The starting design is an antibody Fv set against a largely helical face of a DUF3568 domain-containing protein from Emticicia. All structures and binding outcomes here are predictions, with no measurements behind them.

Target: MKKLCNLFLISALGLVFFSSCENKGDISISHSETHDLYKFTARYPERFTKEVQQYLDEELENESDFSFENARLDADMVLDNKMAFYIRMYPGSLKIEMDKTKNSYENYARMKKMGEGLGKILKDENQ

Starting design: VH: QVQLQESGPGLVKPSQTLSLTCSFSGFSLSSLFTAVGWIRQPSGKGLEWLAHIYYRGRTDYNPSLKSRLTISKDTSKNQVSLKITSVTAADTAVYFCARLGAVFGPIRSWGQGTLVTVSS VL: DIQMTQSTSSLSASVGDRVTITCRASQSIEFLLNWYQQKPGKAVKLLIYWASTLRSGVPSRFSGSGSGTDYTLTISSLQQEDFATYFCQQSYDDALTFGQGTKLEIK

Predicted structure:
Amino acid sequence: MKKLCNLFLISALGLVFFSSCENKGDISISHSETHDLYKFTARYPERFTKEVQQYLDEELENESDFSFENARLDADMVLDNKMAFYIRMYPGSLKIEMDKTKNSYENYARMKKMGEGLGKILKDENQ
Amino acid sequence: QVQLQESGPGLVKPSQTLSLTCSFSGFSLSSLFTAVGWIRQPSGKGLEWLAHIYYRGRTDYNPSLKSRLTISKDTSKNQVSLKITSVTAADTAVYFCARLGAVFGPIRSWGQGTLVTVSS
Amino acid sequence: DIQMTQSTSSLSASVGDRVTITCRASQSIEFLLNWYQQKPGKAVKLLIYWASTLRSGVPSRFSGSGSGTDYTLTISSLQQEDFATYFCQQSYDDALTFGQGTKLEIK
Repeated sequence: MKKLCNLFLISALGLVFFSSCENKGDISISHSETHDLYKFTARYPERFTKEVQQYLDEELENESDFSFENARLDADMVLDNKMAFYIRMYPGSLKIEMDKTKNSYENYARMKKMGEGLGKILKDENQ
Repeated sequence: QVQLQESGPGLVKPSQTLSLTCSFSGFSLSSLFTAVGWIRQPSGKGLEWLAHIYYRGRTDYNPSLKSRLTISKDTSKNQVSLKITSVTAADTAVYFCARLGAVFGPIRSWGQGTLVTVSS
Repeated sequence: DIQMTQSTSSLSASVGDRVTITCRASQSIEFLLNWYQQKPGKAVKLLIYWASTLRSGVPSRFSGSGSGTDYTLTISSLQQEDFATYFCQQSYDDALTFGQGTKLEIK
């Protein structure tokens, strides 16, 4: 079932939560953000798994021998540019959580744009 | 190793349609997150992005030129083509084919360019 | 369209000099700023993307910085092969735009 949803929350501590999700066919994309945390979740047909992994490799361009290709992940990562995030990745499934207090604003902006770009392409593919 | 090569007419008369073809290797336009596109540079001047196309046919065009541009692909031949209608002397430039990454990504690889002159 | 301005069109320098090239966007582009090197007879080369990320294989004397609307490319110690034209380009908007270029010439 495809759904497009937006959720706007205000917590008792005055934090503003915004959650946006978009569902089309077998594709589900969700962004949520609090003051300290950015989350991105994507579900997609398993046949796109390799291409999503290659996208992460190209967008993050990590200098180590590590590649997201064929990876199954449930781990905290720190890249050479000190970008730090939690990633859970399985065929057809990607979740990223970034603690904004452990990252420069530049690294947070980069991760957010990476998630937006992924969602935009996956949405167009399903059409 | 990524390679892109432009092929064009060299000389085109005013009011005609300019047709360019990019043949590439070292990557496939069958990847969801790869685009191929065109940038031009008039002599002694800056670079101007024209258009690009993705695997599923999503296209983006320079808004100032959109009414005159058509980009298309032949995925089986690893080719991308650009047409520019109603050309004038202002369309005289070196035309570059390029591989773009993701939506917000940089232009990662460029061809050597091909000169097109619009002259009567 | 987002206008990209490189205020200096030509710059003279000597081997060993530290050189800074500036680029300004007409609105904030959130680090989506790329730098390219163009030499006669050679393909245009990506140097830096995401404002400060050095492309693999590009010498470490190149660096990028900036935020919001103001970005810079720095070459810490010029080499003979660095004499070229340098362009900035934004990929924040669907309509990609370039600065007009800065030609770095031997003094």

The prefixes H: and L: mark the binder's heavy and light chains, each numbered sequentially; target residues have no prefix.

H:Phe33 rests on a hydrophobic patch formed by Val52, Tyr55, Leu118 and Ile121. In CDR-H3, H:Ala102, H:Val103 and H:Phe104 lie against the helices, while H:Arg99 pairs with Glu58, and H:Arg108 with Glu58 and Glu61. L:Phe31 and L:Trp50 cover the helical stretch from Tyr105 to Lys113.

## Trial 1: H:Phe104, H:Gly105, L:Thr53

From what the model says, replacing three residues, H:Phe104 to Val, H:Gly105 to Ala and L:Thr53 to Asn, likely diminishes binding. The valine keeps Lys113 but trades Glu116 and Gly117 for Glu59, to which the alanine backbone hydrogen-bonds. The asparagine preserves the hydrogen bond to Arg110. Elsewhere, H:Arg108 loses its salt bridge with Glu58. Removing the broad aromatic ring may be costly, but its effect is not isolated.

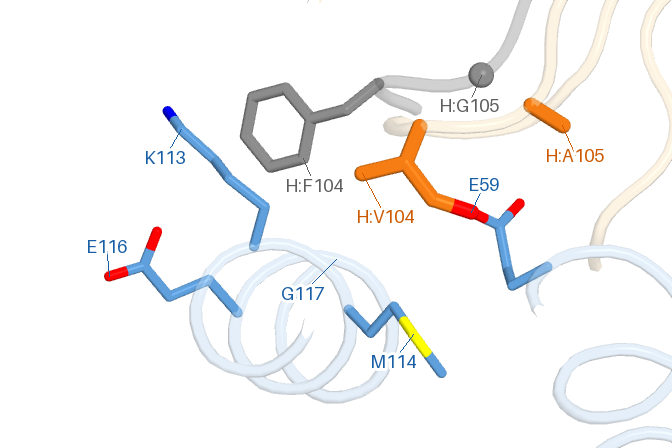
H:Phe104 to Val and H:Gly105 to Ala, old side chains gray and new ones orange, with target residues Glu59, Lys113, Glu116 and Gly117 in blue. The close-ups each come from a single predicted structure, whose polar contacts are dashed; the text follows the consensus of the predictions, so the two can differ.

## Trial 2: H:Arg58

The model suggests that H:Arg58 to Tyr leaves affinity about where it was. This CDR-H2 arginine pairs with Asp124 but sits near the like charge of Lys120. Tyrosine touches both and hydrogen-bonds to Lys120, so the new contacts and relieved repulsion may offset the lost salt bridge. The starting design is retained.

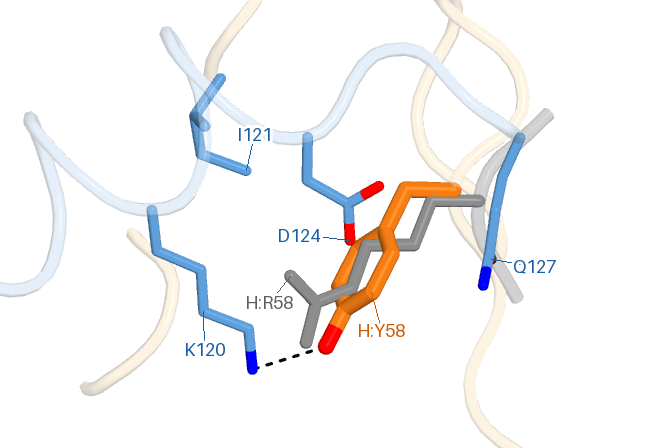
H:Arg58 to Tyr beside Lys120 and Asp124.

## Trial 3: H:Ser31

For H:Ser31 to Asn, the predicted verdict is an improved binder. The CDR-H1 serine only grazes Glu51, whereas asparagine lies against it and hydrogen-bonds to Gln54. The longer reach of the amide probably outweighs the contact that neighboring H:Leu32 loses with Glu51. This becomes the best design so far.

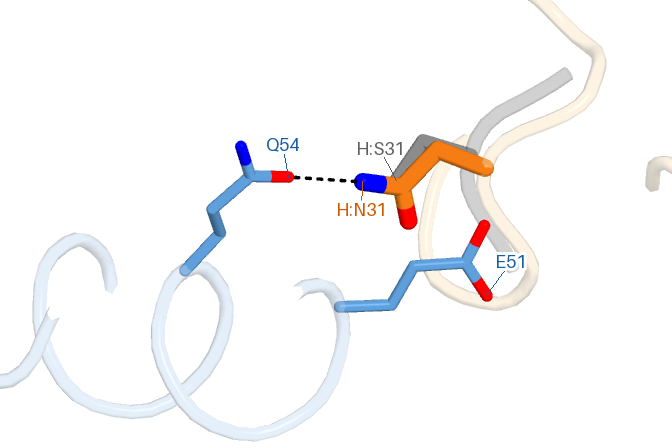
H:Ser31 to Asn beside Glu51 and Gln54.

## Trial 4: H:Arg58, H:Val103, L:Ser56

When H:Arg58 to Phe, H:Val103 to Ile and L:Ser56 to Gly enter the best design so far, predicted binding weakens. Phenylalanine removes the charge near Lys120 and rests on Asp124 and Gln127, and the glycine backbone bonds to Glu61. Isoleucine, though larger than valine, loses Lys120 and Ile121 and merely brushes Gly117. A poor fit there is plausible, but any of the three could be responsible.

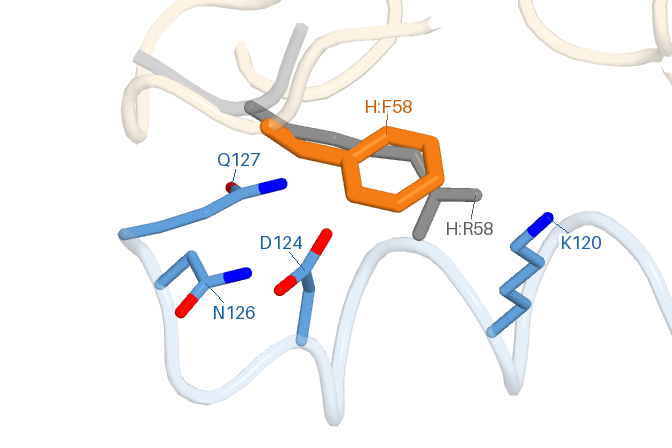
H:Arg58 to Phe beside Lys120, Asp124 and Gln127.

## Trial 5: H:Arg56

In the H:Arg56 to Leu mutant, computed binding is preserved. Arginine's contacts with Asp124 and Gln127 give way to leucine's with Glu125, suggesting that the target's terminal loop needs no positive charge here. The replacement is not kept.

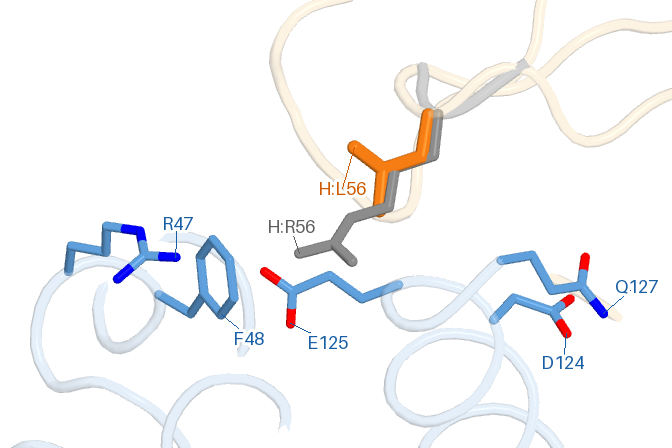
H:Arg56 to Leu beside Asp124, Glu125 and Gln127.

## Trial 6: H:Ser30

By the model's account, H:Ser30 to Lys likely has no effect on binding. Both residues only skim Glu51, and lysine forms no salt bridge despite its complementary charge. Serine stays.

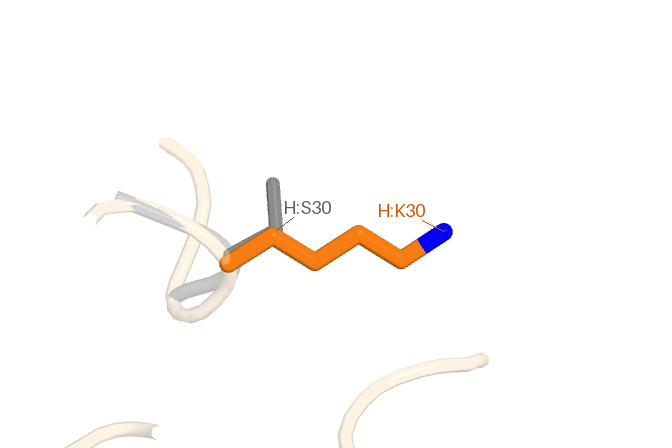
H:Ser30 to Lys, with no target residue close enough to draw.

## Trial 7: H:Val103, L:Arg55, L:Ser56

The model suggests that H:Val103 to Ala, L:Arg55 to Gly and L:Ser56 to Arg together leave affinity much as before. The smaller alanine loosens contact with Lys120 and Ile121. In CDR-L2, glycine exchanges a faint contact with Glu61 for one with Asn62, while the new arginine forms a salt bridge with Glu61. Gain and loss may cancel, and none of the three is carried forward.

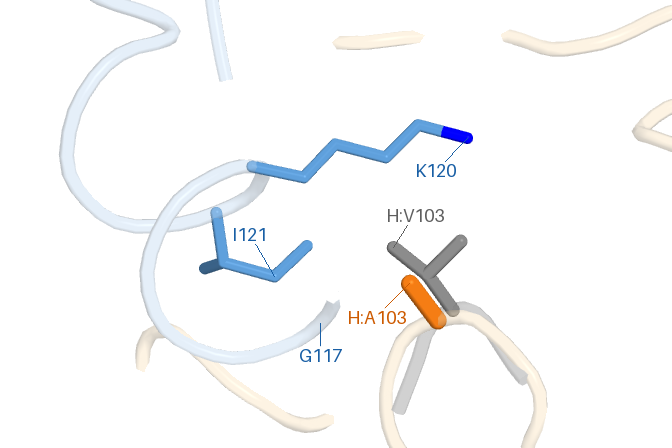
H:Val103 to Ala beside Gly117, Lys120 and Ile121.

## Trial 8: L:Glu30, L:Trp50, L:Thr53

For L:Glu30 to Tyr, L:Trp50 to Glu and L:Thr53 to Asp, the predicted verdict is a severely impaired binder. Beforehand, L:Glu30 has no stable partner, L:Trp50 covers Ala109, Arg110 and Lys113, and L:Thr53 hydrogen-bonds to Arg110. The variant cannot be placed reliably, so its contacts are unknown. Acidic groups might seem suited to this basic patch, but arginine and lysine also have long nonpolar stems, which an indole probably covers better.

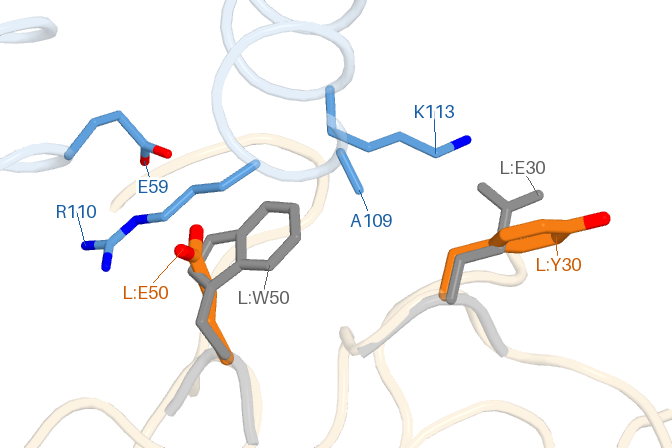
L:Trp50 to Glu and L:Glu30 to Tyr, overlaid on the earlier design's pose, with Ala109, Arg110 and Lys113.

## Trial 9: H:Gly57, H:Arg58, L:Thr53

When H:Gly57 to Asp, H:Arg58 to Asp and L:Thr53 to Ser are introduced, modelled binding is essentially unchanged. H:Asp57 finds no lasting partner, and H:Asp58 swaps one like-charged neighbor, Lys120, for another, Asp124. The serine keeps the bond to Arg110 and adds one to Glu63, while H:Arg56 gains a salt bridge with Glu125. The extra contacts bring no evident benefit, and the set is dropped.

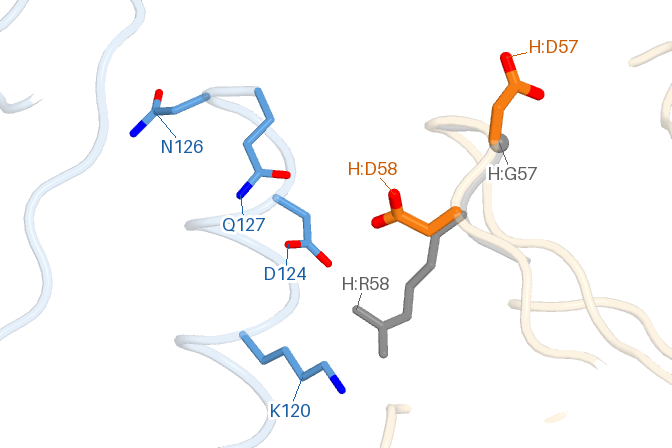
H:Arg58 to Asp and H:Gly57 to Asp beside Lys120, Asp124 and Gln127.

## Trial 10: H:Ala102

In the H:Ala102 to Leu mutant, predicted binding is diminished. Alanine sits against Tyr55; leucine meets Ile121 instead, and H:Phe104 loses Glu116 and Gly117. The added bulk seems to shift the tip of CDR-H3 unfavorably.

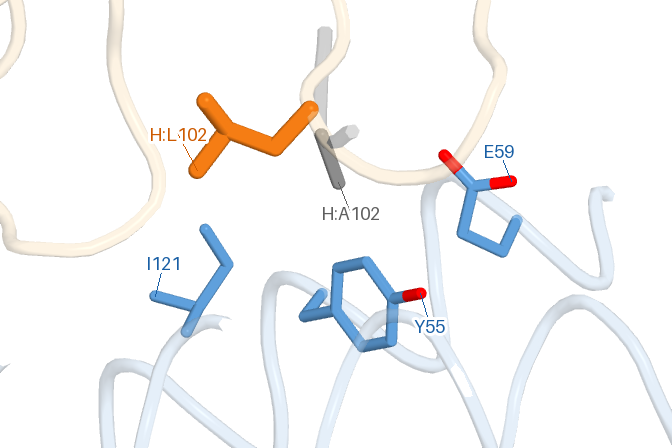
H:Ala102 to Leu beside Tyr55, Glu59 and Ile121.

## Trial 11: L:Glu30

From what the model says, L:Glu30 to Tyr alone likely diminishes binding. The CDR-L1 glutamate has no persistent contact in the best design so far, and tyrosine hardly reaches Tyr105, so the contacts do not explain the decline. The larger loss in trial 8 suggests that the CDR-L2 replacements there add harm of their own.

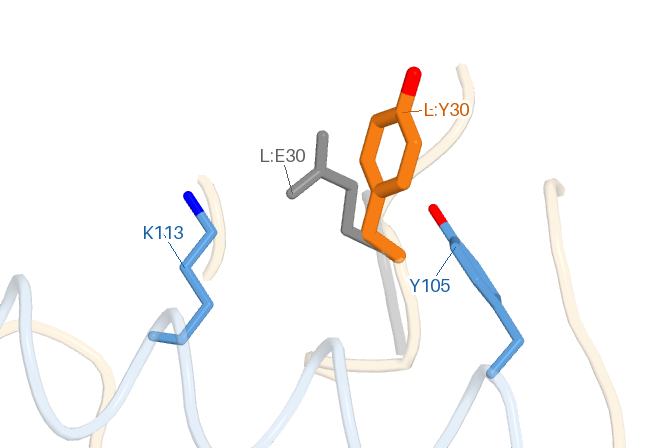
L:Glu30 to Tyr with Tyr105 and Lys113.

## Trial 12: H:Ser30

The model suggests that H:Ser30 to Asn leaves affinity where it was. Like serine and lysine, asparagine makes only glancing contact with Glu51, so the position appears peripheral. Serine again stays.

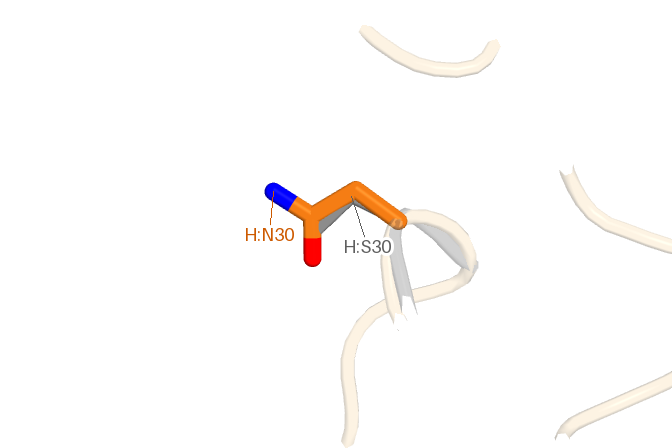
H:Ser30 to Asn, with no target residue near enough to show.

## Trial 13: H:Arg108

For H:Arg108 to Ser, the computed verdict is a greatly impaired binder. Arginine holds Glu58 through packing, a salt bridge and a hydrogen bond to its backbone. Serine keeps none of these, presumably because it lacks both reach and charge, and contacts gained elsewhere do not compensate.

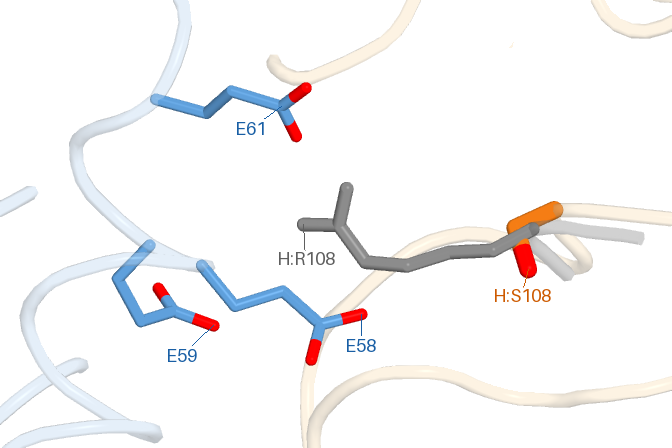
H:Arg108 to Ser beside Glu58, Glu59 and Glu61.

## Trial 14: H:Thr34, H:Pro106, L:Ser56

When H:Thr34 to Ile, H:Pro106 to Tyr and L:Ser56 to Asp are introduced, predicted binding improves. Tyrosine leans on Glu59 and hydrogen-bonds to it, where proline has no stable contact. The aspartate engages Glu61 more closely than serine, with a backbone hydrogen bond despite their like charges. Neither H:Thr34 nor H:Ile34 steadily touches the target.

CDR-H3 also resettles: H:Val103 leaves Lys120 and Ile121 for Tyr55 and Gly117, H:Ala102 leaves Tyr55, and H:Phe104 reaches Glu59. The tyrosine is a plausible contributor, though untested alone. All three are carried forward.

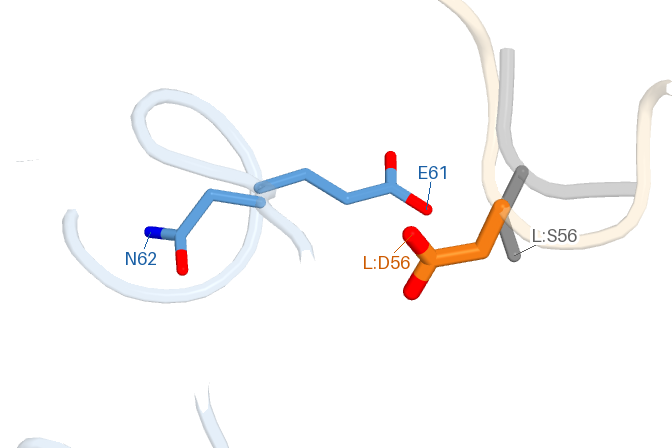
L:Ser56 to Asp beside Glu61 and Asn62.

## Trial 15: H:Gly101

In the H:Gly101 to Ser mutant, modelled binding is enhanced. Glycine has no lasting contact, whereas serine hydrogen-bonds to Glu59. H:Phe104 also gains contact with Arg110, and L:Leu32 with Lys113. A small hydroxyl group suits a carboxylate partner and may steady the loop without crowding it. The replacement is kept.

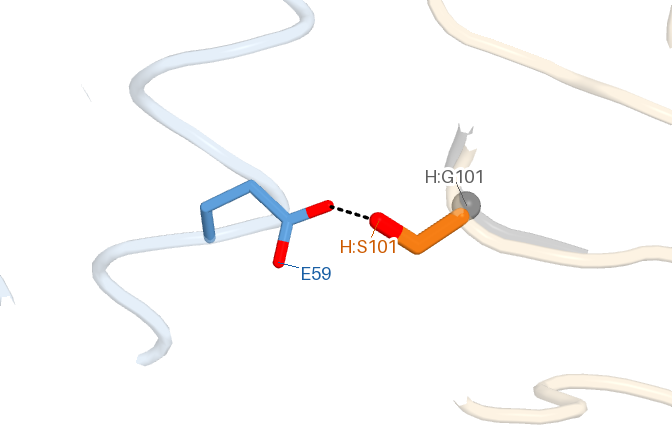
H:Gly101 to Ser beside Glu59.

## The resulting design

The best design overall comes from trial 15 and is predicted to bind far better than the start. It carries H:Asn31, H:Ile34, H:Ser101, H:Tyr106 and L:Asp56.

Final design: VH: QVQLQESGPGLVKPSQTLSLTCSFSGFSLSNLFIAVGWIRQPSGKGLEWLAHIYYRGRTDYNPSLKSRLTISKDTSKNQVSLKITSVTAADTAVYFCARLSAVFGYIRSWGQGTLVTVSS VL: DIQMTQSTSSLSASVGDRVTITCRASQSIEFLLNWYQQKPGKAVKLLIYWASTLRDGVPSRFSGSGSGTDYTLTISSLQQEDFATYFCQQSYDDALTFGQGTKLEIK

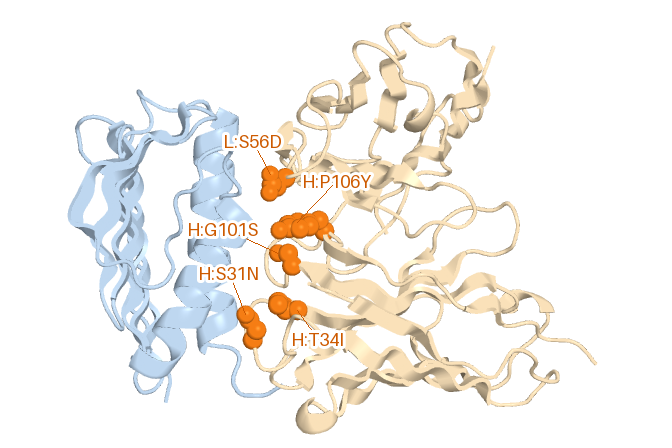
The final complex, target pale blue and binder pale orange, with side chains that differ from the start as orange spheres.

## What the target wants

The predictions favor a long, positive side chain at H:Arg108 for Glu58 and Glu61, with hydrogen-bonding groups at H:Ser101, and perhaps H:Tyr106, for Glu59. They also favor an amide at H:Asn31 that reaches Gln54. Aromatic residues supply much of the modelled packing: H:Phe33 on the hydrophobic patch, and H:Phe104, L:Phe31 and L:Trp50 along the helix bearing Lys113, although none is tested singly.

H:Ser30, H:Arg56 and H:Arg58 tolerate the single replacements tried, without predicted gain. The predictions argue against serine in place of H:Arg108, bulk at H:Ala102 and tyrosine at L:Glu30. Less certainly, they warn against shrinking H:Phe104 or making L:Trp50 and L:Thr53 acidic merely to match the target's charge.